User: A tyrosine flanked by glycines marks this site on 5-formyltetrahydrofolate cyclo-ligase from Liquorilactobacillus. How does an 82-residue minibinder meet it?

The target sequence: MKQKDPTQKLQQEQLLYHQLYDLSAWQKAESIGITMSMSHEINTLPIIKKALTQGKQVYIPKTIHRELKWLAYDPQQLEKTRFGIWEPTASLDQAVDIKQLQLLLVPGVAFTPTGYRVGYGAGFYDRTLSNYPGKSISLVFPEQQIADFLADSWDKPVDLILTPSKIS

The starting binder: MEYYFRALSPNFVIVMPSGTVLVVQYNPEEDKLRIFIFFPEERKLSQFSSFEEARKYAKEEGLSDEDVRLISGSEEDFRRLR

This is the structural model for those sequences.
């Protein structure tokens, strides 16, 4: 966690943000799904703010039982869970269908070049992605890139992996 | 040591002081366990179907005493979170 140099982290984040914002999938998206990042992850708050500045609708996930519910980002309607994850507090009847999100930014612990992920949980994103008609993208630090792992049939890759251009 | 519960328990991630990452994933519908030991600095990932296999790997690979202890104790953490 604290092993990554903060200056290097900021530099790599800026490279990843620039690549993201240059994509046609980003430029065309009117609605996005994105997580509230933990400290070791890429900071997603600048991405959320950029999306809002461009007039995009931004949705963040809340875990309800075995599902993710996608609720509009509102900094006045957030709470931190006992596990340190920020979640929306808006009424669940305001949740949107994942299929309404044109772009989905997907987190993970480690990623293969073909878009498979070692995730944090019980396959929420793998199930989400199997019927998701939008574009799925992961922003990946160099240390998160792995060559391979034994994927199961339920593992679903993201459509695109972005990495800092100076990895090698 | 940090625990990450981005999804439903008993799934978790432990980031050890060494930087080694333990990922525990359980699929209750298939009663299937996946365990990863991840070394970010080396970009090396090892995968196991049981805590016994993960413990054996930790001993055979000569991981630090602290890392071995944390990996060896993770089965108790899993059962407590279940």
């Amino acid at each position: 966690m604290k092993q990554k140099d903060p200056t290097q982290k900021l530099q790599q984040e800026q490279l990843l943000y620039h690549q993201l914002y240059d994509l046609s999938a980003w430029q065309k998206a009117e609605s996005i799904g994105i997580t509230m990042s933990m400290s070791h992850e890429i900071n997603t708050l600048p991405i959320i703010k950029k999306a809002l500045t461009q007039g995009k609708q931004v949705y963040i996930p809340k875990t309800i039982h075995r599902e993710l519910k996608w609720l509009a980002y509102d900094p006045q309607q957030l709470e931190k869970t006992r596990f340190g994850i920020w979640e929306p507090t808006a009424s669940l009847d305001q949740a949107v269908d994942i299929k309404q999100l044109q772009l989905l930014l997907v987190p993970g612990v480690a990623f293969t070049p073909t878009g498979y992920r070692v995730g944090y949980g019980a396959g929420f994103y793998d199930r989400t992605l199997s019927n998701y008609p939008g574009k799925s993208i992961s922003l990946v630090f160099p240390e998160q890139q792995i060559a391979d792992f034994l994927a199961d049939s339920w593992d679903k890759p993201v459509d695109l992996i972005l990495t800092p251009s100076k990895i090698s | 040591m940090e625990y990450y519960f981005r999804a439903l328990s008993p799934n978790f991630v432990i980031v050890m002081p060494s930087g080694t990452v333990l990922v525990v994933q359980y699929n209750p519908e298939e009663d299937k366990l996946r365990i990863f030991i991840f070394f970010p600095e080396e970009r090396k990932l090892s995968q196991f179907s049981s805590f016994e296999e993960a413990r054996k790997y930790a001993k055979e690979e000569g991981l630090s005493d602290e890392d071995v202890r944390l990996i060896s104790g993770s089965e108790e953490d899993f059962r407590r979170l279940r």

Advisor: That tyrosine is the target's Y120, and the binder lays a five-stranded sheet against it and the surrounding loops and strands. Every structure and outcome here is a computational prediction, not an assay result. Each step is compared with the reference, the best design so far.

User: The binder's loop residue P40 rests against target E143. What is the impact of P40→R on binding strength?

Advisor: Predicted strength falls sharply. Despite its complementary charge, the arginine only grazes target E143 and H40. Proline's rigidity may matter more to this loop than charge.

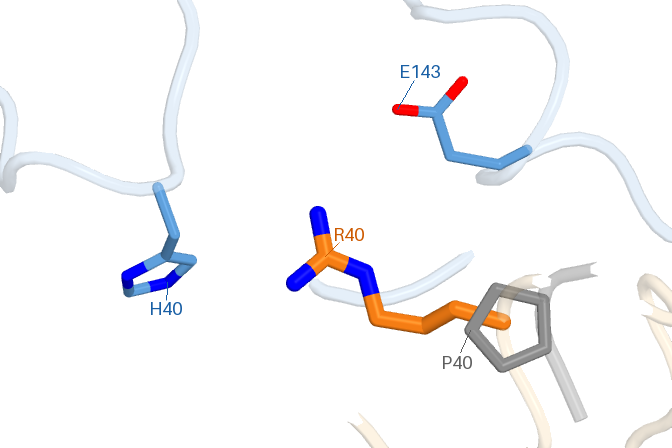
P40→R beside target H40 and E143, with the old side chain gray, the new one orange and target residues blue. Here and below, any dashes link polar atoms that lie close in one sampled model; the text goes by what most predictions agree on, which may be fewer bonds.

User: Binder Y4 touches target M38 and Y120 and hydrogen-bonds to H40, while binder F36 covers target V118 and F149. Is binding lost with Y4→Q/F36→M?

Advisor: Yes, modelled binding declines. Glutamine just brushes target H40, and methionine keeps only V118. Both give up a broad aromatic face, so either could be responsible.

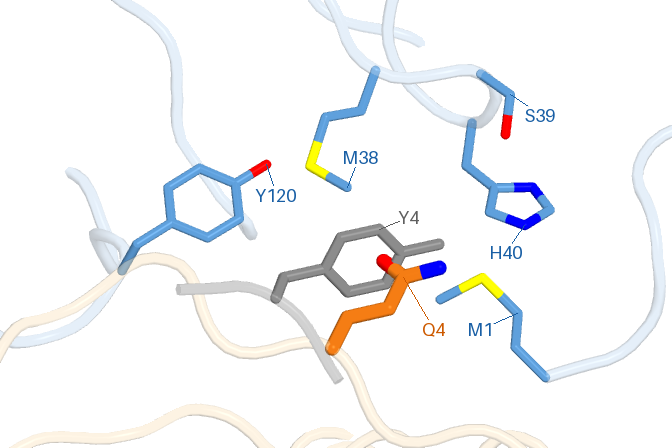
Y4→Q with target M38, H40 and Y120.

User: Binder N27 skims target W154, R34 pairs with target D152 and D155, and R43 meets target P142, E143 and Q145. Where does N27→F/R34→K/R43→Q land relative to the reference?

Advisor: Below it, as predicted. Phenylalanine touches target A122, glutamine hydrogen-bonds to the P142 and Q145 backbone, and lysine keeps only the D152 salt bridge. Contacts with target F149 and L150 also slip. Weaker anchoring around the aspartates is plausible, but no substitution is isolated.

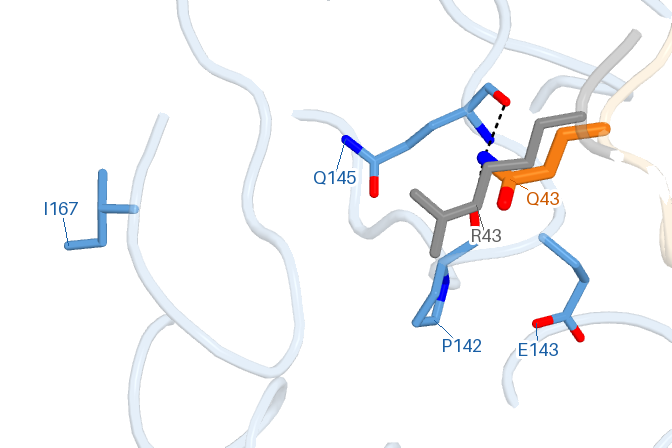
R43→Q with target P142, E143 and Q145.

User: Binder N11 lies against target G121 and A122. Does the N11→E variant lose affinity?

Advisor: Yes, computed affinity drops, even though glutamate hydrogen-bonds to the backbone of both. Binder Q47 loses its bond to target L150, and the new bonds may not repay the cost of stripping water from a carboxylate.

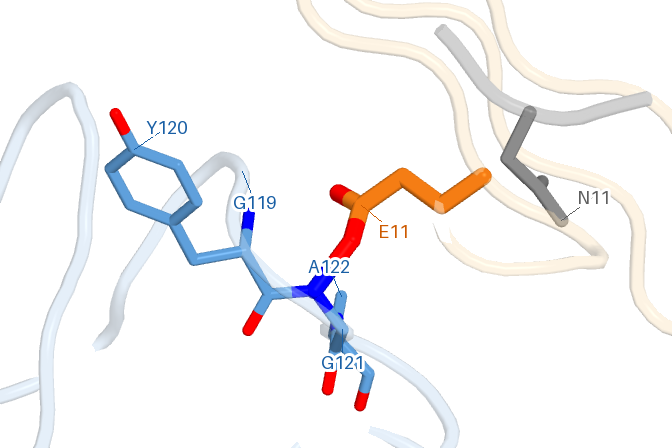
N11→E with target G119, G121 and A122.

User: Binder R6 lies along target M38, I85 and Y120 and pairs with target E41. N11 meets target G121 and A122, and E29 has no steady partner. How does R6→L/N11→H/E29→Y affect binding?

Advisor: Predicted strength decreases. Leucine touches target F83, I85 and Y120, histidine keeps asparagine's contacts, and tyrosine reaches target W154. The lost salt bridge may contribute, as may binder R79 approaching the like-charged target R82.

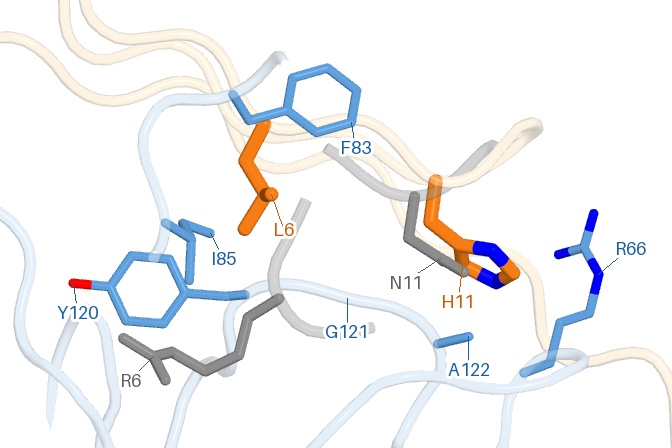
R6→L/N11→H near target F83, I85, Y120, G121 and A122, with the old binder laid onto the new pose.

User: Binder F12 grazes target Y120, R43 meets target P142, E143 and Q145, and L45 sits among target V118, I146 and F149. Is binding lost with F12→M/R43→A/L45→Y?

Advisor: Yes, predicted binding declines steeply, and the binder has no reliable placement from which to read contacts. Tyrosine might crowd leucine's niche, or alanine might leave a gap.

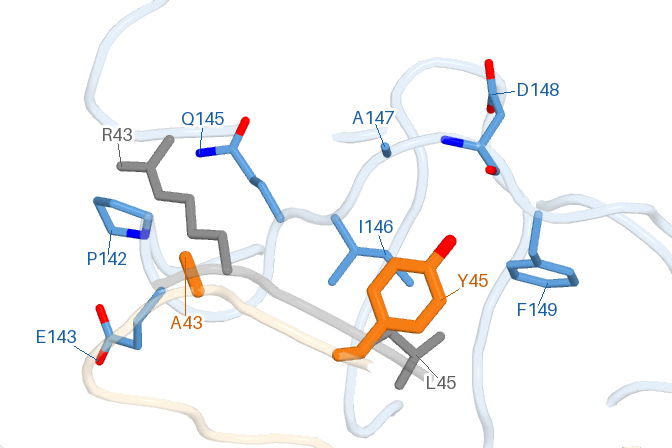
L45→Y and R43→A with target P142, E143, Q145, I146 and F149.

User: Binder R34 bridges target D152 and D155. Where does R34→Y land against the reference?

Advisor: Far below it in the predictions, with the binding arrangement left uncertain. Tyrosine cannot replace a positive charge between two carboxylates, which suggests that this pairing anchors the sheet.

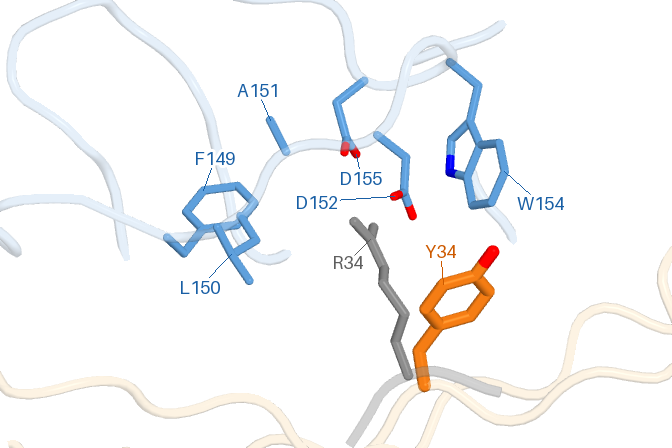
R34→Y near target D152 and D155, with the variant laid onto the earlier design's pose.

User: Binder F38 nestles against target V109, A110 and I146. Does F38→W cost affinity?

Advisor: Yes, a great deal of modelled affinity. Tryptophan adds target M1 and Q144, but binder Y4 leaves target M38 and H40, and binder V23 leaves target V109. The larger ring probably props the surfaces apart.

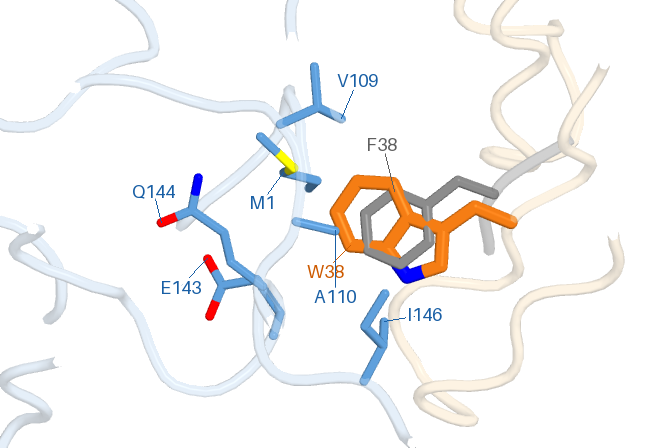
F38→W with target M1, V109, A110, Q144 and I146.

User: Binder E29, in a loop, makes no lasting target contact. What does E29→A do to binding strength?

Advisor: Predicted strength is essentially unaffected, and the reference stays. Alanine finds no partner either, so this side chain seems to contribute little here.

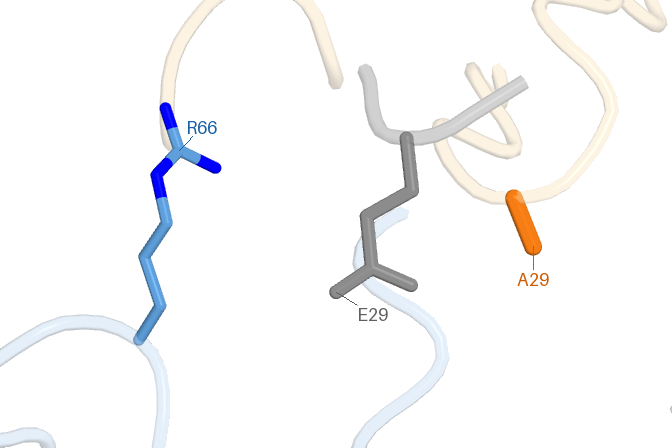
E29→A with target R66.

User: Binder R6 touches target M38, I85 and Y120 and pairs with target E41, while Y26 has no steady partner. Is binding lost with R6→L/Y26→L?

Advisor: Yes, computed binding declines heavily. L6 keeps only target I85 and Y120, L26 finds no partner, and binder Y4 and V23 lose contacts. The salt bridge is gone again, though Y26 might also support the binder's fold.

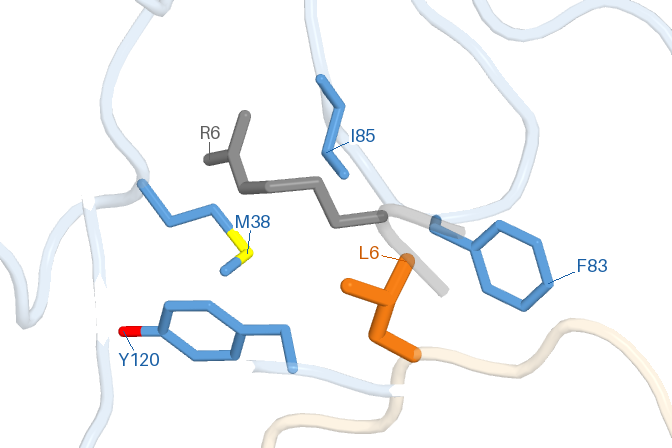
R6→L near target M38, I85 and Y120, with the old binder laid onto the new pose.

User: Binder V15 touches target M1, and N27 skims target W154. Where does V15→K/N27→V land?

Advisor: The prediction puts it below the reference. Valine settles against W154, but lysine hardly reaches M1, and binder Y4 and R6 leave target M38. That shift of the first strand may outweigh the gain.

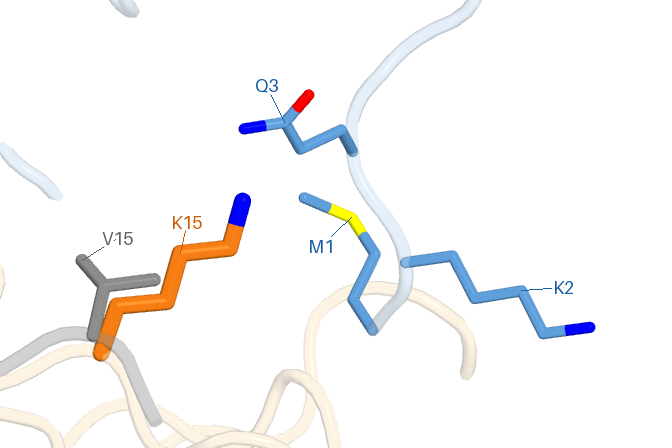
V15→K with target M1, K2 and Q3.

User: Binder E30, in a loop, makes glancing contact with target W154. Does E30→Y lose affinity?

Advisor: No, it gains predicted affinity and becomes the reference. Tyrosine rests against W154, and its ring probably suits the broad indole surface better than a carboxylate does.

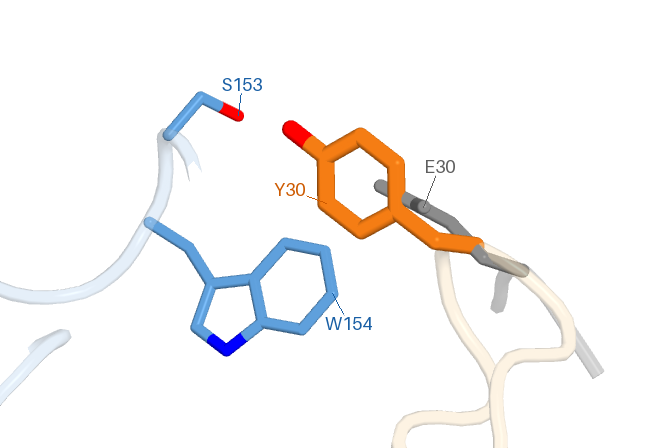
E30→Y with target S153 and W154.

User: Binder V15 now has no steady partner, and R34 still bridges target D152 and D155. What is the impact of V15→I/R34→K?

Advisor: Modelled binding weakens. Isoleucine reaches target H40 and lysine keeps both salt bridges, but binder F36 loses target F149 and binder Q47 loses target L150. The earlier lysine variant loosens the same area, hinting that arginine's shape matters alongside its charge.

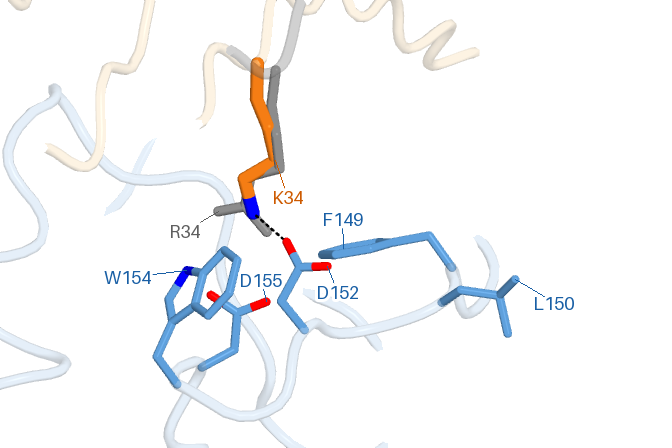
R34→K with target F149, L150, D152 and D155.

User: Neither S9 nor V15 of the binder holds a steady target contact. Is binding lost with S9→G/V15→Y?

Advisor: No, predicted binding improves, and both substitutions join the reference. Tyrosine reaches target H40 and Y120, and binder Y4 hydrogen-bonds to the target's F83 backbone, although binder Q25 loses its bond to target G119. The ring may fill a gap, while glycine, still without a partner, may ease its loop. Their shares cannot be separated.

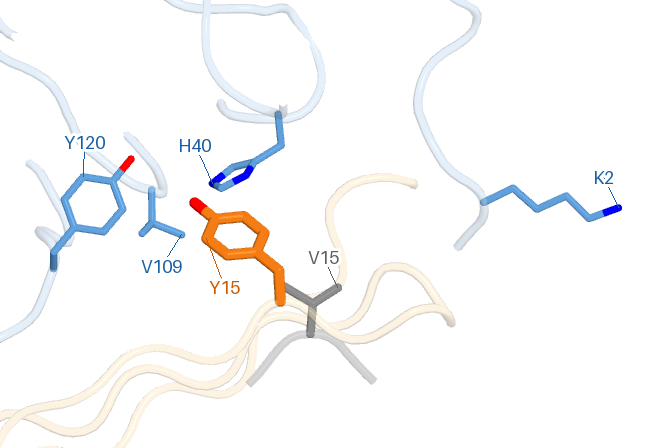
V15→Y with target H40 and Y120.

User: Binder P40 still rests against target E143. Where does P40→N land relative to the new reference?

Advisor: Far below it, by prediction. Asparagine keeps E143, yet binder Y15 loses target Y120 and binder A7 loses target F83. Together with the arginine result, this suggests that proline holds a loop shape that helps seat the sheet.

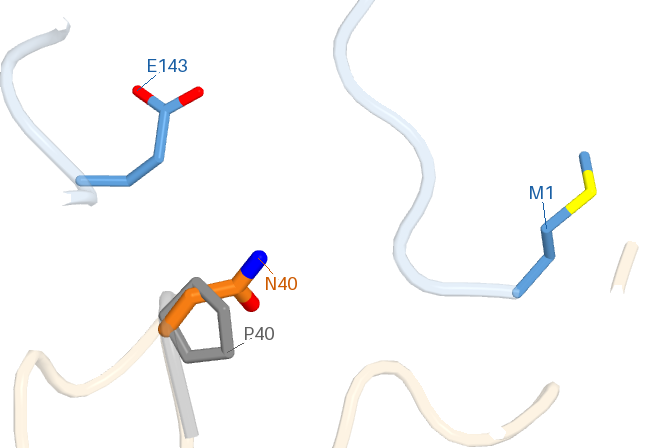
P40→N with target M1 and E143.

User: Binder L8 touches target F124, R43 lies along target P142, E143 and Q145, and L45 meets target V118, I146 and F149. Does L8→V/R43→Q/L45→I lose affinity?

Advisor: No, computed affinity rises, and all three enter the reference. Valine keeps F124, glutamine touches Q145 and hydrogen-bonds to the P142 backbone, and isoleucine keeps only I146. Binder P17 gains a backbone bond with target K2, and binder Q25 regains target G119. Valine and isoleucine favor strands and may steady the sheet. R43→Q also appears in an earlier losing combination, so its own contribution is unclear.

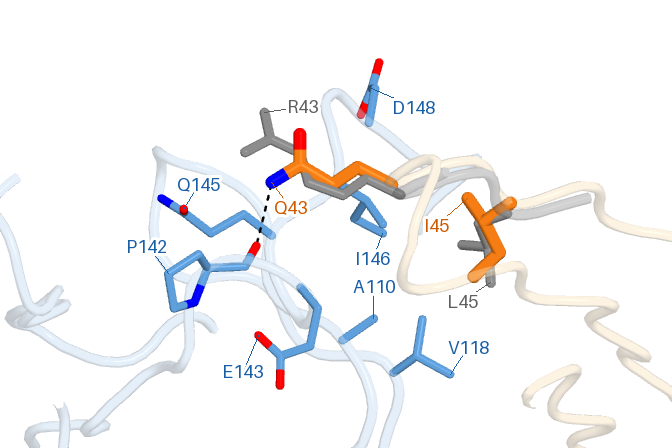
R43→Q and L45→I with target V118, P142, Q145 and I146.

User: Binder R34 pairs with target D152 and D155, and F38 contacts target V109, A110, Q144 and I146. How does R34→V/F38→I affect binding strength?

Advisor: Predicted strength decreases greatly, and no trustworthy arrangement of the complex emerges. Losing the charge could be enough, as R34→Y suggests, though isoleucine may also underfill phenylalanine's place.

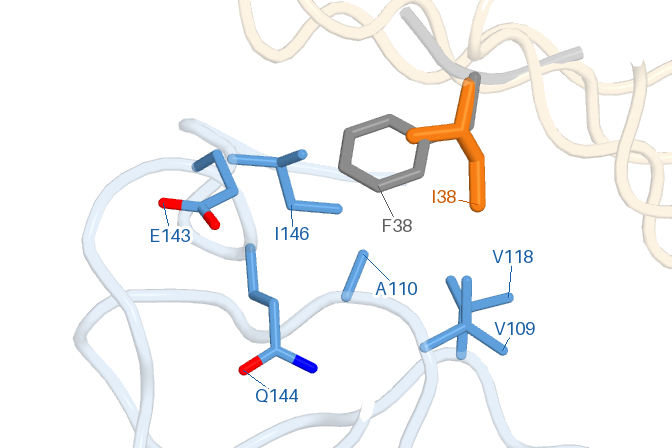
F38→I near target V109, A110, Q144 and I146, with the variant laid onto the earlier design's pose.

User: Binder V13 touches target Y120, M16 grazes target M1 and K2, and I45 meets target I146. Is binding lost with V13→A/M16→L/I45→L?

Advisor: Yes, modelled binding declines. Alanine still touches Y120, L16 brushes M1, and L45 recovers target V118 and F149, while binder N11 loses target G121 and binder Q47 loosens against target L150. Replacing two strand-favoring residues may cost more than the recovered contacts bring.

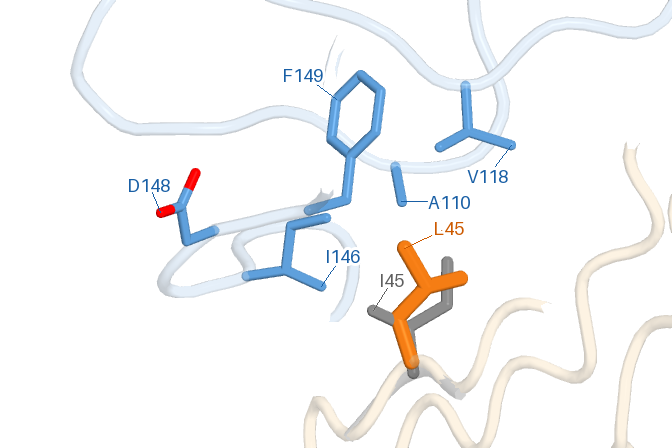
I45→L with target V118, I146 and F149.

User: Which design comes out best overall?

Advisor: The one carrying L8→V/S9→G/V15→Y/E30→Y/R43→Q/L45→I. It is predicted to bind far better than the start, with a confidently modelled interface.

Its sequence: MEYYFRAVGPNFVIYMPSGTVLVVQYNPEYDKLRIFIFFPEEQKISQFSSFEEARKYAKEEGLSDEDVRLISGSEEDFRRLR

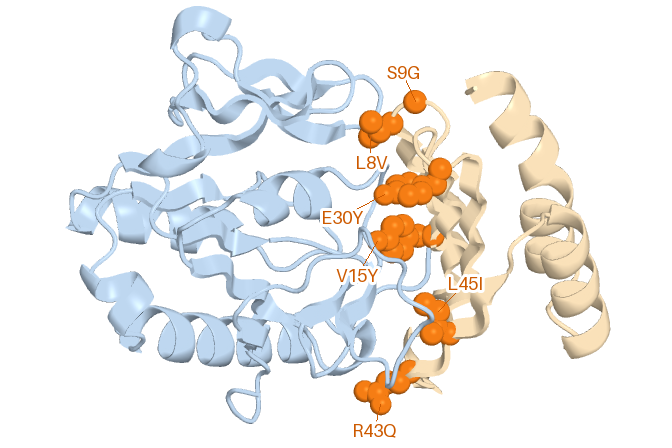
The whole final complex, with the target pale blue, the binder pale orange and the side chains that differ from the start as orange spheres.

User: What does this target want from a binder?

Advisor: The predictions favor arginine at binder position 34 between target D152 and D155, phenylalanine at 38 against target V109, A110 and I146, proline at 40 beside target E143, and tyrosine at 30 against target W154. Each has support from a single substitution.

With evidence only from combinations, they favor aromatics at binder positions 4 and 15 near target H40 and at 36 over target V118 and F149, arginine at 6 along target M38, I85 and Y120, and branched hydrophobic residues at 8, 13 and 45. Neutral amides at binder positions 11, 25, 43 and 47 line the target's backbone in the best design.

They disfavor removing the charge at 34, enlarging 38 to tryptophan, replacing the proline at 40, or placing glutamate at 11. An added contact is a poor guide by itself, since several variants gain one locally while the sheet loses its hold elsewhere.